# Mutating a minibinder against an ArsR-type protein

The target is an HTH arsR-type domain-containing protein from Verrucomicrobiales, or possibly one domain of it. The binder is an 82-residue minibinder.

Target sequence: MPADTVYAALGEPTRRRILQILSDGQPRTAGVLAGMVSKRLDATLKHLVGLRKAALVITADNTVDGRRQLYLLNPVIPVKPSAAGGRELDFGYCLMRC

Starting binder sequence: SLLERSARGFLGFLKQLLGGDIEVSPEFKKYYEELKRRIRRGIRRSKDKEEVKRLKELLKEIIREYNRYMRWKERRRRAASQ

Predicted starting complex, target first:
């Protein structure tokens, strides 16, 4: 991923929070994510579009209903346990502790 | 422009660093220095006076936020050493 792409994503607080939530490897719908970040669904979908275009988030299309599309952290992003007990995402230009 | 988008993205990133949950790589300083060069070049080459004004303001803000982060980081380092 280019540095510009990483900096733009992490510089937006809602997109950063979505990445932190998804760092546990659990798939989530846009509706669940919207509730967790306290944003409207339409705003959350716009963030998810941006994160997907940046290749930071992927979708699992194995659902019967497109509205129930599941979002995941892109598996190419290394995730390690943190010494402090959480998780650490390695974007290649920075590490983010969750 | 792509340059303005890159500058705004990096400025947003700088503002998030004071939370303390992001550790930057050695490439961070290199990116900062190169972005400044790109912005200064854009200012010199642009014939659009409004673009020049926007780039000048972005450069000023980026330098301010970078220096703010570096001062904050230095204080944290000194506090950890005591």
């Amino acid at each position: 991923m280019p540095a510009d792409t990483v900096y733009a994503a992490l510089g937006e607080p809602t997109r950063r929070r979505i990445l932190q939530i998804l760092s546990d490897g659990q798939p989530r719908t846009a509706g669940v994510l919207a509730g967790m970040v306290s944003k409207r669904l339409d705003a959350t979908l716009k963030h998810l579009v941006g994160l997907r275009k940046a290749a930071l988030v992927i979708t699992a299309d194995n659902t019967v209903d497109g509205r129930r599309q599941l979002y995941l952290l892109n598996p190419v992003i290394p995730v390690k346990p943190s010494a402090a007990g959480g998780r650490e995402l390695d974007f290649g230009y920075c590490l983010m502790r969750c | 422009s792509l340059l303005e988008r890159s500058a705004r993205g990096f400025l947003g990133f700088l503002k998030q660093l004071l939370g303390g949950d992001i550790e930057v790589s050695p490439e961070f300083k290199k990116y900062y220095e190169e972005l400044k060069r790109r912005i200064r070049r854009g200012i010199r080459r642009s014939k659009d006076k409004e673009e020049v004004k926007r780039l000048k303001e972005l450069l000023k803000e980026i330098i301010r936020e970078y220096n703010r982060y570096m001062r904050w980081k230095e204080r944290r380092r000194r506090a950890a050493s005591q």

The target site combines a helical face, including D4, Y7, L10, G11 and R16, with a loop and strand running from G92 to R97. The binder sets two helices against the face and pairs a short strand with the target's. All structures and outcomes here come from computational prediction and assessment of the interface, not from measurement. Each trial mutates the parent, the best design so far.

## Trial 1: D to E at position 21, Y to H at position 31

Binder loop residue D21 forms a salt bridge with target R16 and hydrogen bonds with Q20 and the R97 backbone. Y31, in the binder's second helix, touches target A3 and Y7 and hydrogen-bonds to D4.

Predicted binding is about the same, and the parent stays. E21 keeps the aspartate's partners, while H31 hydrogen-bonds to target Y7 and touches Y93. Binder F28 and R38 gain contacts with target Y7 and D4, respectively, so gains may offset losses.

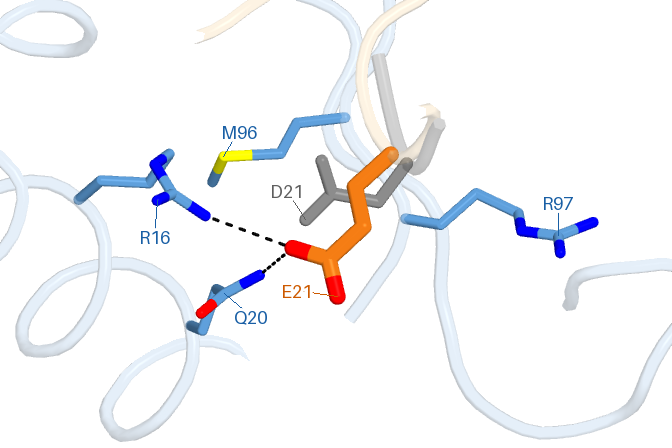
D to E at position 21 near target R16, Q20 and R97, with the old side chain gray, the new one orange and target residues blue. Dashes in these pictures mark polar contacts in a single prediction; the discussion ignores those that don't recur across predictions.

## Trial 2: D to E at position 21, L to M at position 35

The acid facing target R16 is lengthened again, now with a mutation at binder L35, a second-helix residue with no steady target contact.

This design ranks far worse and is dropped. E21 keeps its partners, M35 makes no lasting contact, and binder F28 and R38 gain the same contacts as before. Comparison with trial 1 casts suspicion on methionine, but the contacts do not explain the loss.

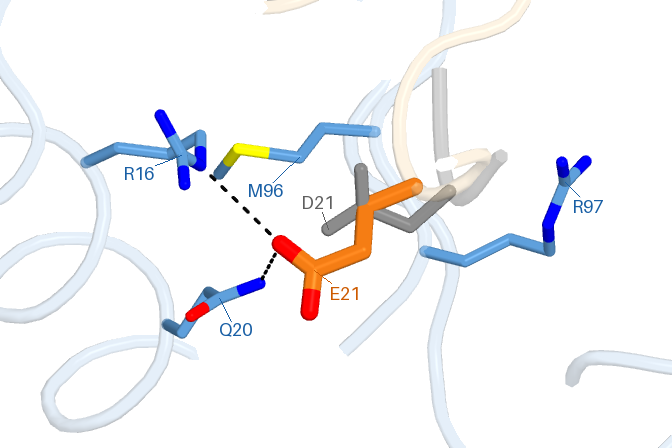
D to E at position 21, beside target R16, Q20, M96 and R97.

## Trial 3: Q to I at position 16, E to L at position 23

Q16, in the binder's first helix, touches target G11 and hydrogen-bonds to R16. Binder strand residue E23 pairs with the target's L95 backbone and forms a salt bridge with R97.

The variant is expected to be a far weaker binder and is set aside. It cannot be placed reliably on the target. Losing polar partners for the target's arginines is a plausible cause, though either mutation could dominate.

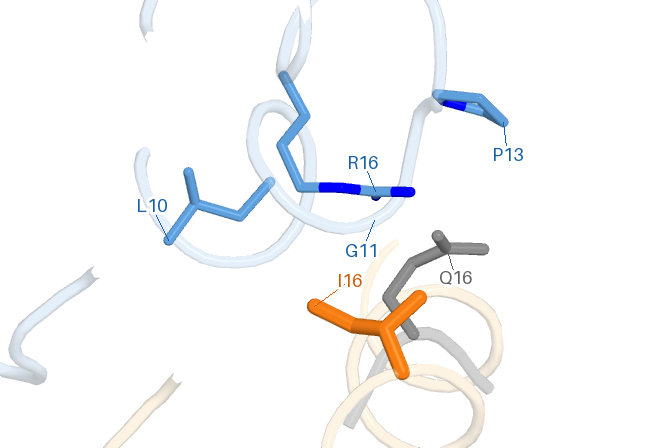
Q to I at position 16, near target L10, G11, P13 and R16.

## Trial 4: E to I at position 23, Y to G at position 31

These mutations remove the binder's charge opposite target R97 and its ring against A3, D4 and Y7.

Predicted binding is far weaker, so the parent stands. No dependable arrangement of the complex emerges. Glycine may leave a gap and loosen the second helix, while isoleucine cannot form a salt bridge.

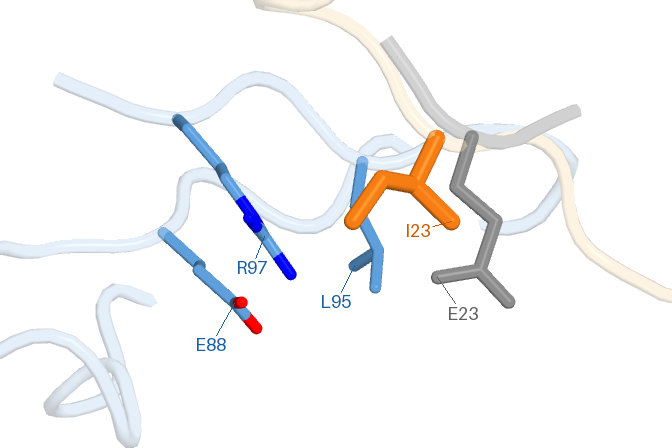
E to I at position 23, with target E88, L95 and R97.

## Trial 5: F to S at positions 10 and 13

Both phenylalanines project from the binder's first helix onto target Y7, and F13 also reaches L10 and C94.

The double serine ranks far worse and is discarded. Its position on the target is uncertain. Small polar side chains probably cannot cover this hydrophobic patch, although the trial does not separate the rings' contributions.

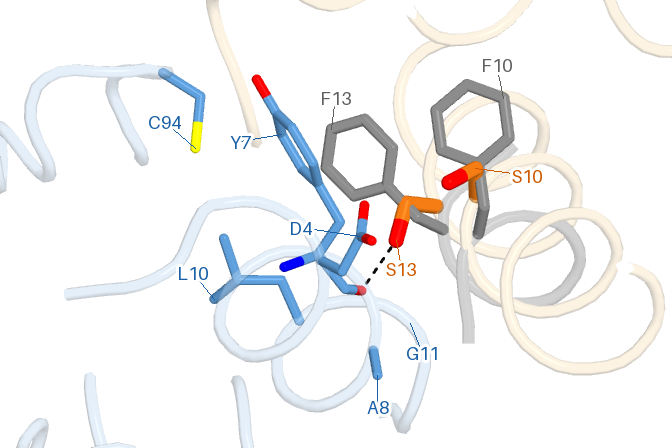
F to S at positions 10 and 13, around target Y7, L10 and C94.

## Trial 6: S to L at position 25, Y to H at position 31

Binder loop residue S25 hydrogen-bonds to the target's Y93 backbone through both its backbone and its hydroxyl. Binder Y31 lies against target A3, D4 and Y7.

This design is predicted to bind more tightly and becomes the parent. L25 retains the backbone bond and nestles against target Y93, C94 and L95. H31 again engages target Y7 and Y93, while binder Q16, E27 and F28 gain packing with target R16, Y93 and Y7, respectively. Since histidine was part of a neutral pair in trial 1, leucine's nonpolar coverage is the likelier source of the gain, though it is not tested alone.

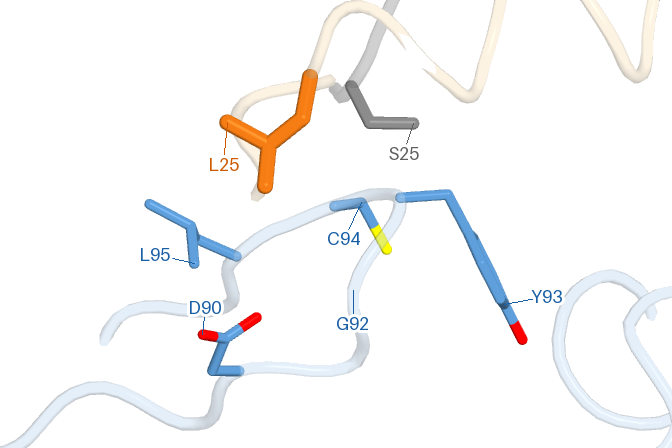
S to L at position 25, beside target Y93, C94 and L95.

## Trial 7: Q to Y at position 16, D to W at position 21

Aromatic rings replace binder Q16 and D21, which meet target R16 through a hydrogen bond and a salt bridge.

The variant is predicted to bind more weakly and is not kept. Y16 rests against target R16 and W21 against R97, but the polar bonds to R16 and Q20 disappear. Binder L25 also loses target C94 and L95. The added bulk apparently fails to repay these losses.

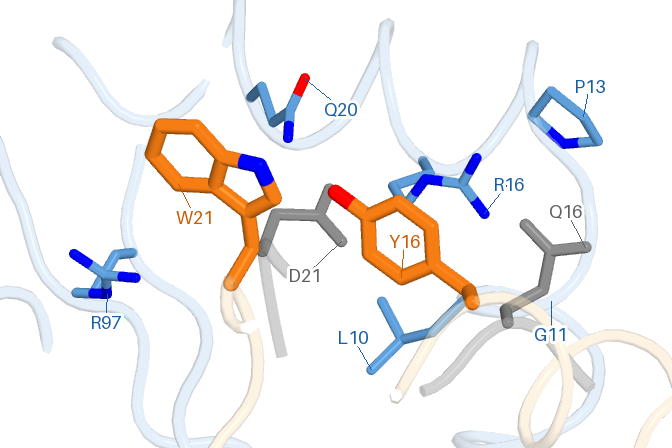
Q to Y at position 16 and D to W at position 21, near target G11, R16, Q20 and R97.

## Trial 8: F to W at position 10, E to I at position 27

Binder F10 leans on target Y7, and E27, in the binder's second helix, touches target Y93.

The pair ranks worse, leaving the parent in place. Both contacts persist, and W10 adds a hydrogen bond to target D4, while binder Q16 loses its packing against target R16. The larger ring may shift the first helix, but the contacts offer no firm explanation.

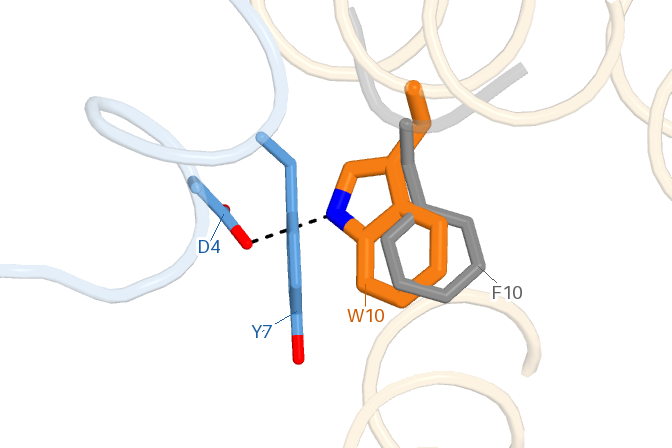
F to W at position 10, with target D4 and Y7.

## Trial 9: I to M at position 22, F to Y at position 28

Binder strand residue I22 sits against target R16, C94 and M96. F28, in the binder's second helix, touches target Y7.

Predicted binding is far weaker, and neither mutation is retained. M22 exchanges target C94 for L10, while Y28 adds target Y93. Methionine may brace the strand less well than β-branched isoleucine, or the new hydroxyl may be costly to bury; the contacts alone do not explain so large a loss.

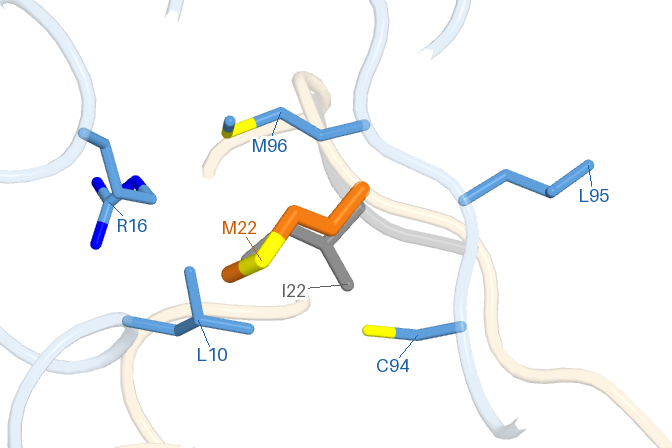
I to M at position 22, among target L10, R16, C94 and M96.

## Trial 10: F to Y at position 13, E to Q at position 23

Binder F13 gains a hydroxyl where it meets target Y7, L10 and C94. Binder E23 loses the charge that pairs with target R97.

The design ranks far worse and is dropped. The prediction settles on no clear binding geometry. A hydroxyl may fit poorly in the nonpolar patch, and the missing charge may contribute.

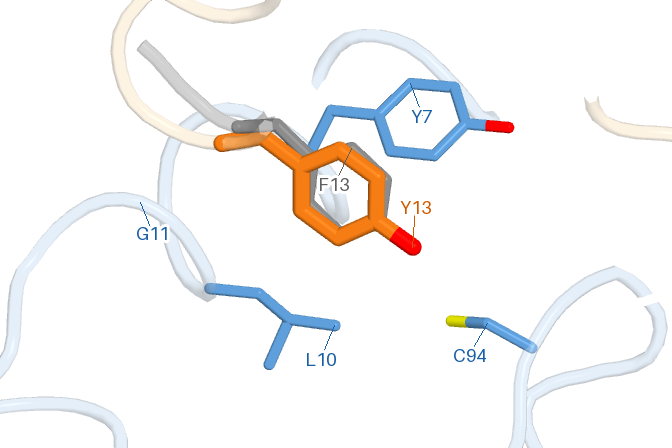
F to Y at position 13, near target Y7, L10, G11 and C94.

## Trial 11: D to G at position 21, L to Y at position 25

Binder D21 gives up the side chain that meets target R16 and Q20. Binder L25, against target Y93, C94 and L95, becomes aromatic.

The ranking is essentially unchanged, so the parent remains. G21 keeps its backbone bond to target R97, and binder Q16 and G20 gain backbone hydrogen bonds with target R16. Y25 loses target C94 but touches G92 and hydrogen-bonds to D90. These additions may compensate for the lost salt bridge.

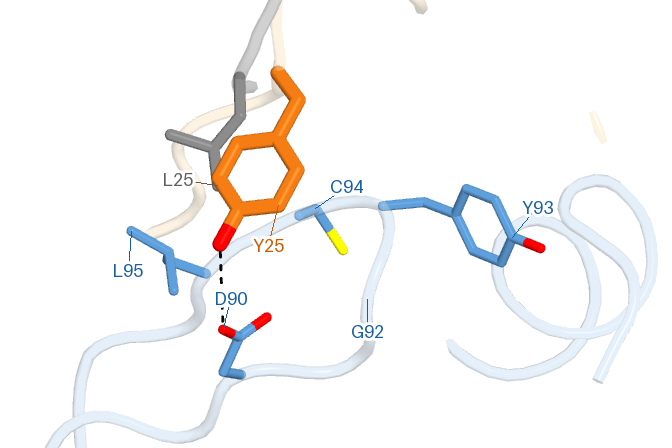
L to Y at position 25, beside target D90, G92, Y93 and L95.

## Trial 12: F to R at position 13, E to L at position 23

A charged side chain replaces the binder's ring against target Y7, L10 and C94, and a nonpolar one replaces its acid opposite R97.

The result is expected to be a far weaker binder and is discarded. Its contacts cannot be assigned with confidence. Burying arginine in a hydrophobic patch is probably costly, and leucine cannot supply the salt bridge.

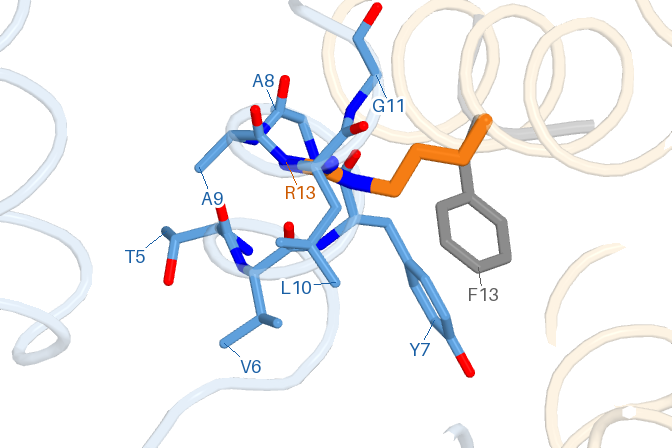
F to R at position 13, with the variant laid onto the earlier design's pose near target Y7, L10 and G11.

## Trial 13: S to A at position 6, D to E at position 21

S6, in the binder's first helix, touches and hydrogen-bonds to target D4. Binder D21 engages target R16, Q20 and R97.

Predicted binding is stronger, and both mutations pass into the new parent. A6 still touches target D4, without the hydrogen bond. E21 keeps target R16 and R97 but loses Q20, and binder I22 loses target R16. The contacts do not explain the gain; alanine's preference for helices may help, but its effect is not isolated.

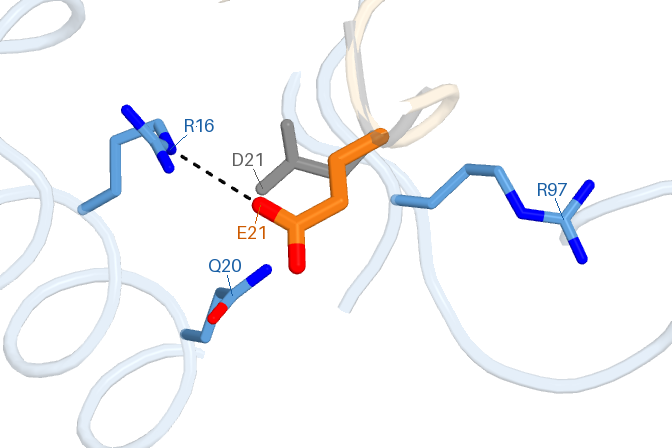
D to E at position 21, with target R16, Q20 and R97.

## Trial 14: G to A at position 12, Y to F at position 69

G12, in the binder's first helix, only grazes target G11. Y69, in its third helix, has no persistent target contact.

This variant ranks better and becomes the parent. A12 now sits against target G11, while F69 still has no steady partner. The added methyl plausibly fills space over the target's glycine and steadies the helix, although an indirect contribution from F69 remains possible.

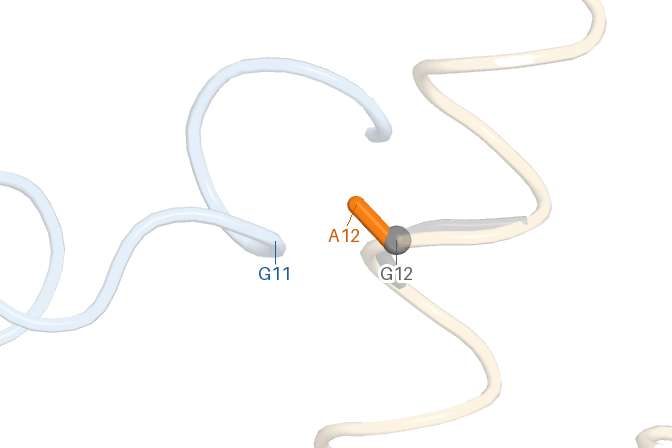
G to A at position 12, opposite target G11.

## Trial 15: F to W at position 13, E to M at position 27

The binder's ring against target Y7, L10 and C94 grows larger, and its acid beside Y93 becomes nonpolar.

The design is predicted to bind far more weakly, so the parent stays. No trustworthy placement is found. Tryptophan may be too large for the space, which would fit a need for both phenylalanine's size and its nonpolar character.

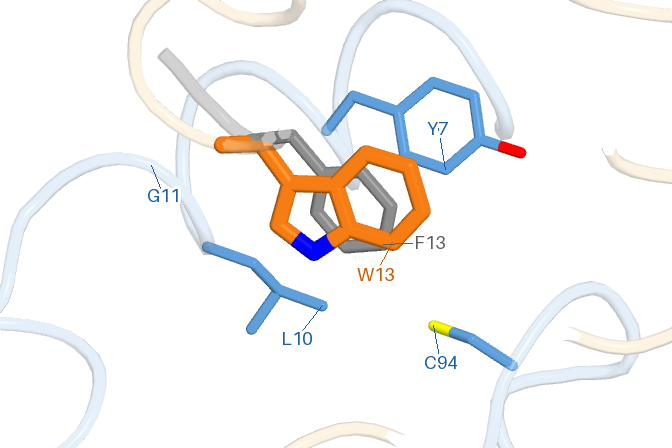
F to W at position 13, among target Y7, L10, G11 and C94.

## Trial 16: L to V at position 25, E to K at position 27

Binder L25, spanning target Y93, C94 and L95, is shortened. Binder E27, beside target Y93, reverses its charge.

The pair ranks far worse and is not carried forward. V25 keeps its backbone bond and packing with target Y93 but loses C94 and L95. K27 leaves target Y93 and only brushes G92. Reduced coverage of this loop and strand is the likely cause.

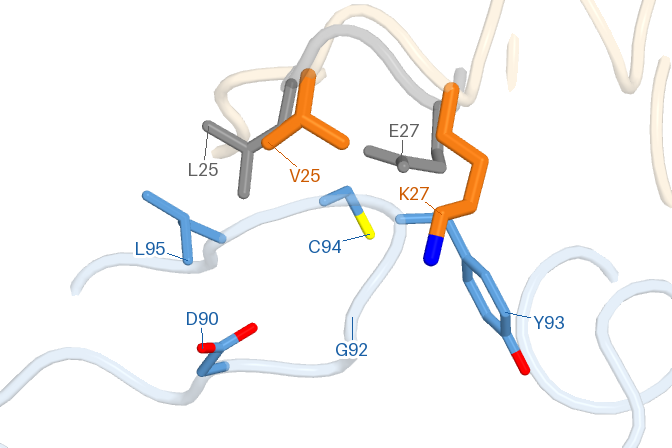
L to V at position 25 and E to K at position 27, near target G92, Y93, C94 and L95.

## The final design and what the target wants

The best design comes from trial 14 and ranks far better than the start. Its new residues are A6, A12, E21, L25, H31 and F69.

Final binder sequence: SLLERAARGFLAFLKQLLGGEIEVLPEFKKHYEELKRRIRRGIRRSKDKEEVKRLKELLKEIIREYNRFMRWKERRRRAASQ

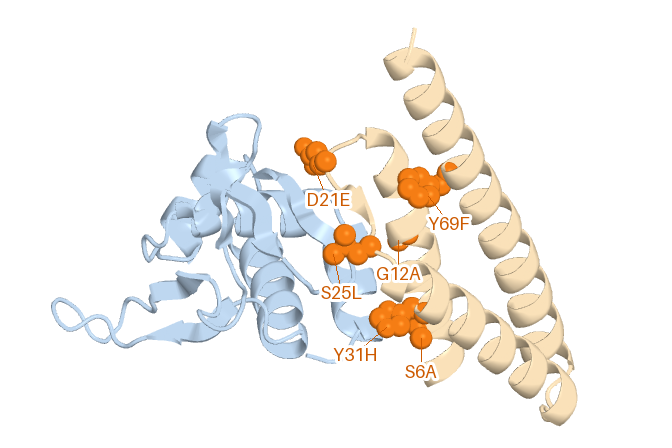
The final complex, with the target pale blue, the binder pale orange and side chains that differ from the start as orange spheres.

On the helical face, the predictions favor binder F10, F13, F28 and H31 clustered around target Y7, with F13 also reaching target L10 and C94. Small, helix-forming alanines suit binder positions 6 and 12, opposite target D4 and G11, and binder R38 offers D4 a salt bridge.

Along the target strand, they favor backbone pairing through binder positions 21, 23 and 25, supported by isoleucine at 22 and a side chain at 25 long enough to reach target L95, such as leucine. Target R16 appears best served by polar partners such as binder Q16 and E21, although glycine at 21 is tolerated alongside tyrosine at 25.

The predictions disfavor designs with polar, charged or larger replacements for binder F13, aromatics at both 16 and 21, W10 with I27, M22 with Y28, or V25 with K27. Binder E23 and L35 are also prudent to keep, though E23 ends up near the like-charged target E88 and without its salt bridge. Because every mutation comes paired with another, these preferences are firmer for combinations than for single residues.